# Variants of a nanobody against the molybdopterin synthase sulfur carrier subunit

The target, from Alphaproteobacteria, had the sequence: MIIKYFSWVKDIVGKSEETISISPDIDTPEKLIDFLITKNEQYKKAFSKRATIKVAQNKIYISKSTKIKNDDEIAFFPPVTGG

The starting nanobody had the sequence: EVQLLESGGGEVQPGGSLRLSCAASGFALSKGFNSWYRQAPGKQREWVSTITTGGGTYYAESVKGRFTISRDNAKNTLYLQMSSLRAEDTAVYYCATYDFFKIDEDDEVYEYWGQGTLVTVKP

Predicted complex (target, then binder):
């Protein structure tokens, strides 16, 4: 899985992208965020208010409950200004 | 009250093996994500491994193929099987659990930590 981070999410995490291998039990962005939080304090801080972070799967906006797969590109970014 | 107690640390020769245990009380480990961390003298604490509620396992690159995380739900105990140990593995090892169903007023996830167990790999 390729994960991309944008704007202040990128700045807090300290990287613009990374590649991880996920098992089938991490099958939603919600569970992916739960895992990332366990890695270090930068991820915990970036996702501390997870309701404010948007997610895309293969460049398509999705909900945090949408099914994802290990060969997906997942992007995390803040809401666009103005709504 | 949630308590985590690590054990199984000690001194070992390079290439040796140890199994760390983390006995939990007050919280069912299977209801959260469980992780091992380590802190070498003078270094920041680093992530070692995580096991998810569904049993998926994840490892830091530095330990892949040498360490195995597991959980015994009946004993409410987390394990870290370490093999092919190297001098750089010398650290205090901590277990932690994360309760994603119990969020405080600041949207923070509840986390619980053990006190640590020392692993020393002799030169």

The site on this sulfur carrier subunit comprised a loop around S21 to I26, a helical stretch from E30 to K39, and residues between K44 and A51. At the start, binder F33, W47, T50 and Y58 surrounded target F35, while binder Y37 and Y98 met target T38. Numbering is sequential along each chain and follows no antibody scheme. All structures were computed, so every effect on binding is a prediction rather than a measurement.

## 1. E105D

The predicted outcome of E105D was improved engagement of the target, and the mutant became the running best. In CDR3, E105 had made no steady contact, and the shorter aspartate only grazed target A51. The benefit may have been indirect: binder D107 now rested against target R50 and binder K102 against target E30, although K102 also approached the like charge of R50.

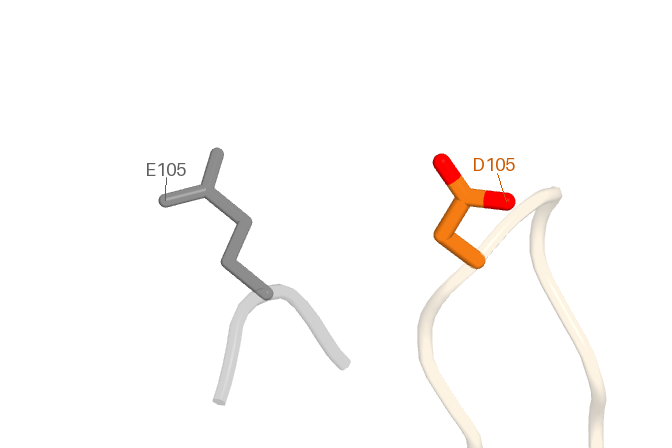
E105D, with the old binder laid onto the new pose, the old side chain gray and the new orange; target residues, otherwise blue, are too distant to appear. Dashes in these pictures mark polar contacts in a single prediction; the description keeps to bonds found in a majority of the models.

## 2. F100N

The F100N mutant showed a large loss in predicted affinity and was set aside. F100, in CDR3, had lain against target D34 and I37. With the small, polar asparagine, the complex could not be modelled reliably, suggesting that the ring supplied important packing.

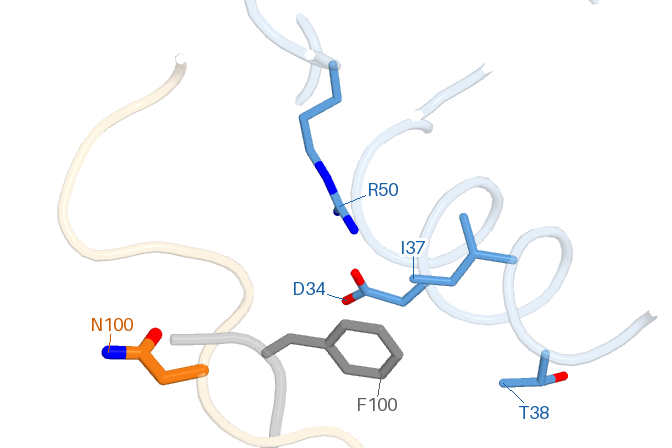
F100N with target D34, I37, T38 and R50.

## 3. E111D

Next to the running best, the E111D mutant was predicted to bind about equally well, and E111 stayed. Both acids formed a salt bridge from CDR3 to target K44. The shorter one lost packing against that lysine and sat near the negative charge of target E41, while contacts elsewhere were both gained and lost.

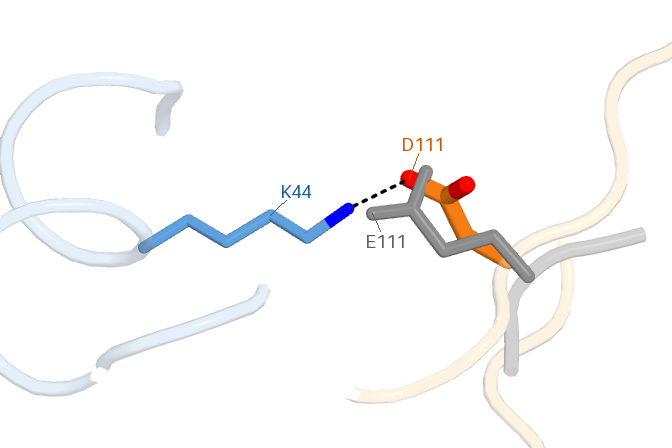
E111D with target K44.

## 4. F101I

The computed verdict on F101I was that it stabilized binding, and the change was carried forward. Neither phenylalanine nor isoleucine at this CDR3 position touched the target consistently, so the contacts did not explain the gain.

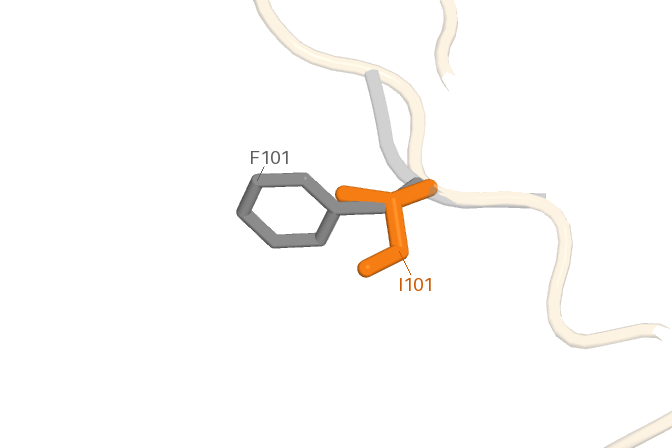
F101I, with no target residue near enough to be drawn.

## 5. T50H

Here T50H sharply lowered predicted binding and was rejected. T50, in CDR2, had fitted against target F35 and T38 and hydrogen-bonded to the latter. The mutant had no dependable pose, perhaps because an imidazole ring was too large for that space.

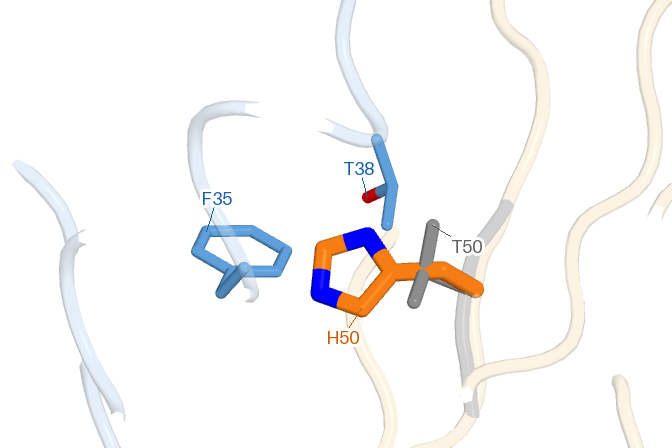
T50H laid onto the earlier design's pose, with target F35 and T38.

## 6. D107T

The outcome of D107T was a large improvement in modelled binding, making this the running best. In CDR3, D107 had formed a salt bridge with target R50 but lay close to the acidic target E30. Threonine kept the packing on R50 and hydrogen-bonded to E30, so relief of repulsion plausibly outweighed the lost bridge.

Other contacts shifted too. Binder D106 gained packing on target K49 and a hydrogen bond to the R50 backbone, and binder Y58 settled against target D25. Binder K102 lost both its salt bridge to target D34 and its proximity to R50.

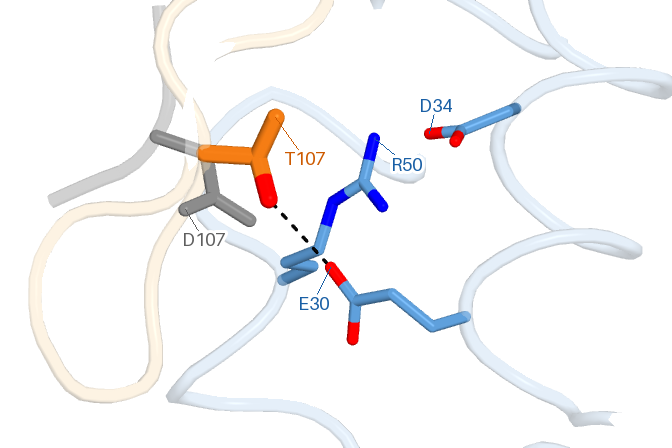
D107T with target E30, D34 and R50.

## 7. K102Q

The K102Q mutant showed essentially no change in predicted affinity and was not kept. The CDR3 lysine by now only brushed target E30, and glutamine made no lasting contact, so there was apparently little to lose.

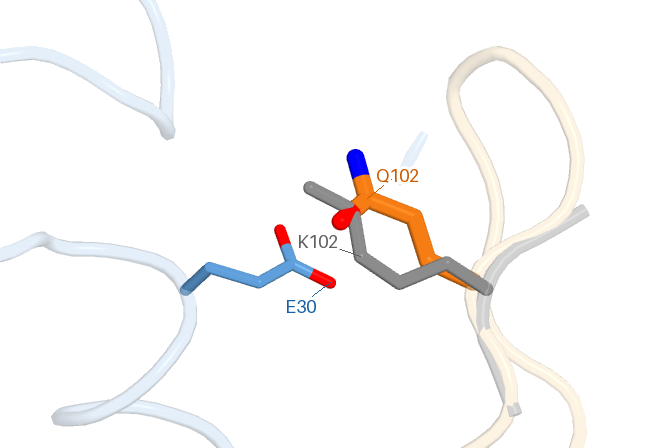
K102Q with target E30.

## 8. K102H

Compared with the running best, the K102H mutant was expected to bind about as well, and lysine remained. Histidine reached further into the interface, packing on target E30 and hydrogen-bonding to both E30 and D34. Losses elsewhere may have offset this: binder T107 gave up its bond to E30, and binder D106 and V109 no longer packed against target K49 and I37, respectively.

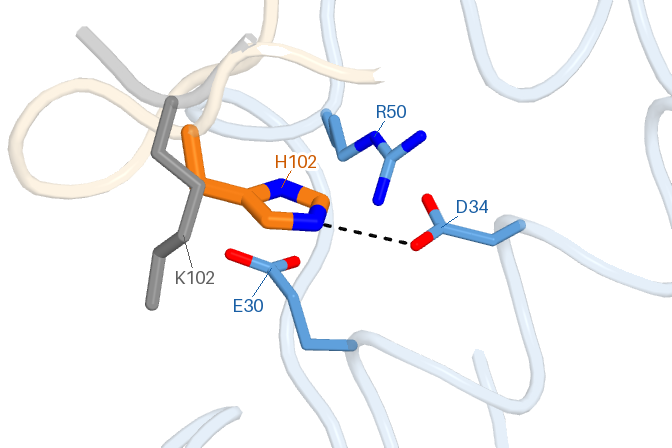
K102H with target E30, D34 and R50.

## 9. F100H

The change F100H was computed to be strongly destabilizing for binding and was discarded. Histidine still lay against target D34 and added a hydrogen bond to it, but lost target I37, while binder Y58 lost its hold on target D25. A polar bond seemed a poor substitute for phenylalanine's hydrophobic contact.

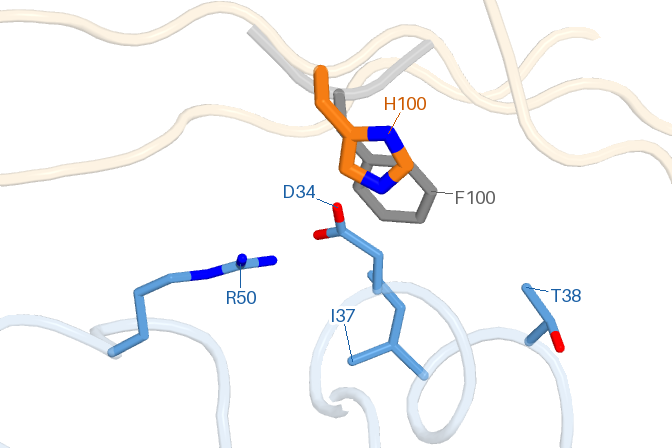
F100H with target D34, I37, T38 and R50.

## 10. T107E

Here T107E lowered predicted binding, so threonine was retained. Glutamate restored the salt bridge to target R50, but lost the hydrogen bond to target E30 and placed a negative charge beside E30 and D34. As with aspartate, the acidic neighbours probably cost more than the arginine repaid.

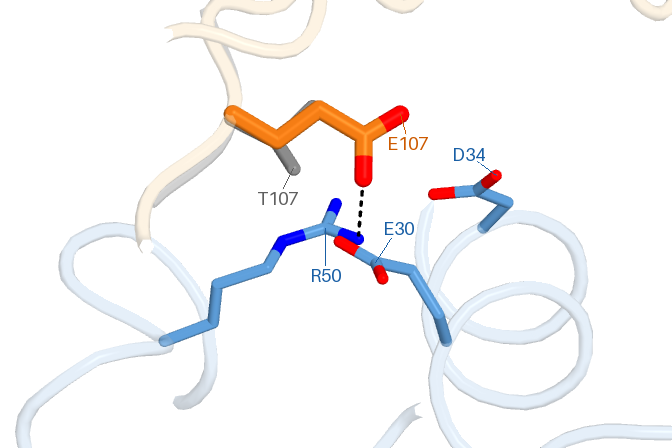
T107E with target E30, D34 and R50.

## 11. T50Y

The predicted outcome of T50Y was a severe loss of engagement, and the running best stood. Threonine's packing and hydrogen bond at target F35 and T38 gave way to a complex with no credible arrangement. Together with histidine, tyrosine suggested that this position had no room for a ring.

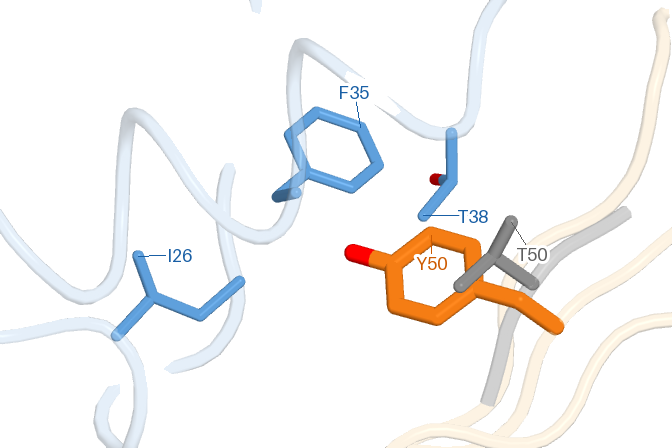
T50Y with target I26, F35 and T38.

## 12. D106I

Assessed against the target, the D106I mutant lost predicted affinity and was dropped. The CDR3 aspartate had contacted target K49 and A51 and hydrogen-bonded to the backbone of R50. Isoleucine, whose side chain cannot form that bond, made no stable contact, and binder V109 also came away from target I37.

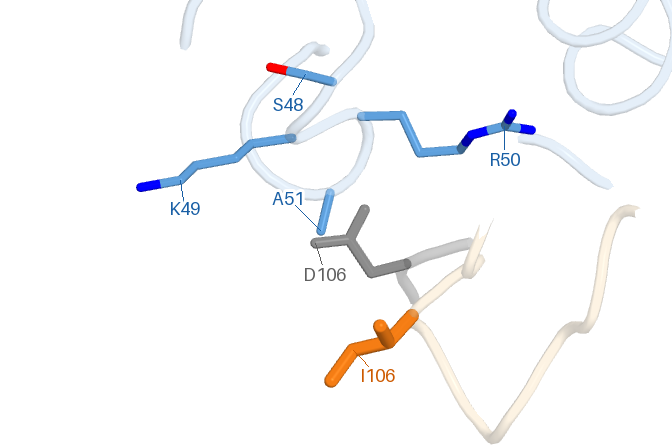
D106I with target S48, K49, R50 and A51.

## 13. Y58H

Next to the running best, the Y58H mutant bound about equally well in the model, and tyrosine stayed. Histidine preserved this CDR2 position's packing on target I22, I26 and F35 and its hydrogen bonds to the side chain and backbone of target S23. It lost the contacts with target D25 but added packing on S23. Either polar ring appeared to suit the loop.

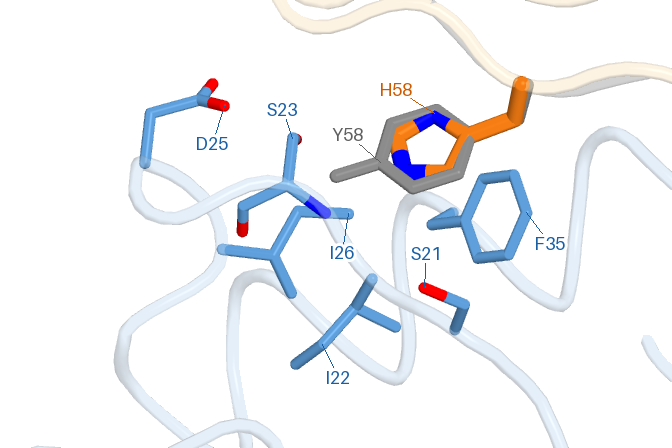
Y58H with target S21, I22, S23, D25, I26 and F35.

## 14. T107Q

The computed verdict on T107Q was that it destabilized binding, and it was not adopted. Like threonine, glutamine hydrogen-bonded to target E30 and lay against target R50. It also packed on E30, but binder V109 lost contact with target I37. Neutrality alone therefore seemed insufficient, and threonine's compact shape may also have mattered.

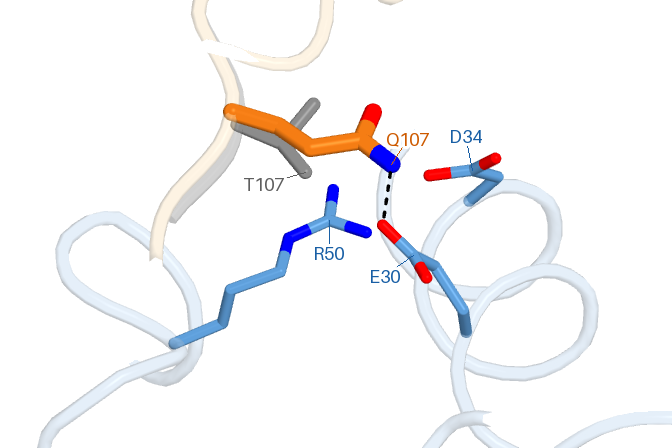
T107Q with target E30, D34 and R50.

## 15. F100L

Here F100L reduced modelled binding, and phenylalanine was kept. Leucine maintained contact with target D34 but not with I37. The penalty was milder than for asparagine or histidine, consistent with a need for both hydrophobicity and reach.

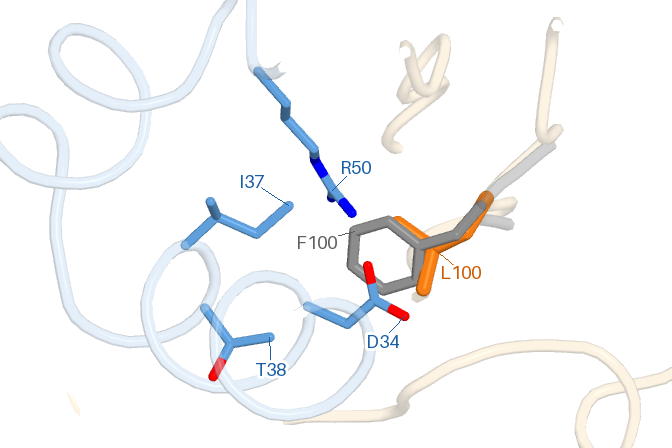
F100L with target D34, I37, T38 and R50.

## 16. F33R

The outcome of F33R was a large predicted loss, leaving the running best unchanged. F33, in CDR1, had covered target D34, F35 and T38. Although arginine could in principle pair with D34, the mutant could not be placed with confidence. A flexible, charged chain presumably could not replace the flat, nonpolar ring.

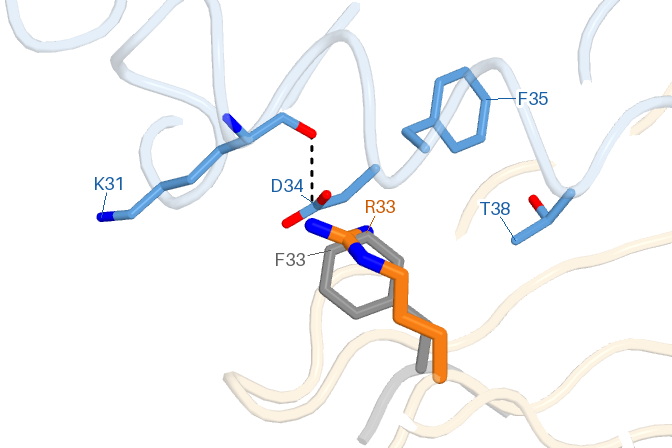
F33R with target K31, D34, F35 and T38.

## 17. T52Y

The T52Y mutant showed a steep fall in predicted affinity and was rejected. T52, in CDR2, had hydrogen-bonded to target D25 and nestled against D25 and I26. No reliable binding mode emerged with tyrosine, possibly because its bulk crowded the target loop.

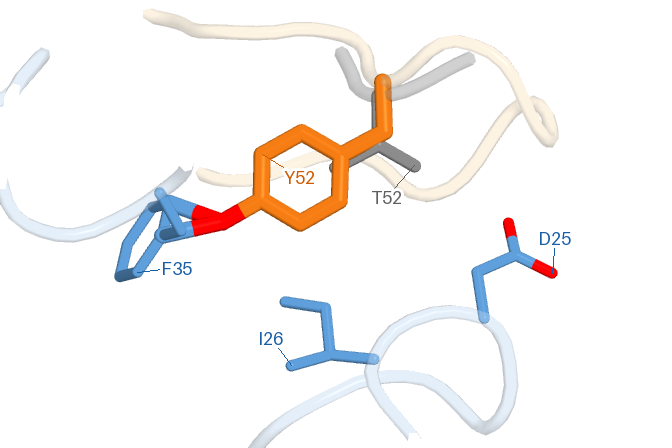
T52Y with target D25, I26 and F35.

## The resulting design and the target's preferences

The best design overall combined F101I, E105D and D107T. It was predicted to bind far better than the start, with a confidently modelled interface.

Its sequence was: EVQLLESGGGEVQPGGSLRLSCAASGFALSKGFNSWYRQAPGKQREWVSTITTGGGTYYAESVKGRFTISRDNAKNTLYLQMSSLRAEDTAVYYCATYDFIKIDDDTEVYEYWGQGTLVTVKP

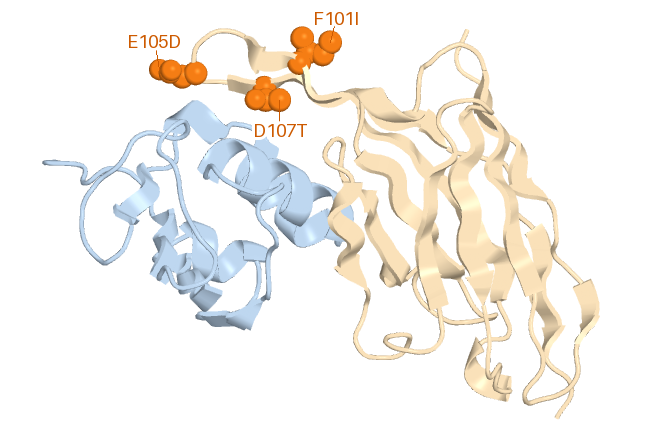
The final complex, with the target pale blue, the binder pale orange and the side chains that differ from the start as orange spheres.

The predictions favored aromatic packing along the target helix, with binder F33 over target D34, F35 and T38, and binder F100 reaching target I37. Binder Y37, W47, Y98 and V109 also contacted this helix but were never varied. In CDR2, compact threonines were preferred at binder positions 50 and 52, while position 58 accepted either tyrosine or histidine against the target loop.

In CDR3, the models favored a small, neutral hydrogen-bonding residue at 107, between target E30 and R50, and aspartate at 106 for the R50 backbone. Either acid at binder position 111 paired with target K44, and binder position 102 was tolerant. Binder I101 and D105 were preferred despite little or no direct contact. The predictions argued against rings at binder positions 50 and 52, arginine at 33, polar or smaller residues at 100, isoleucine at 106, and acidic or longer side chains at 107.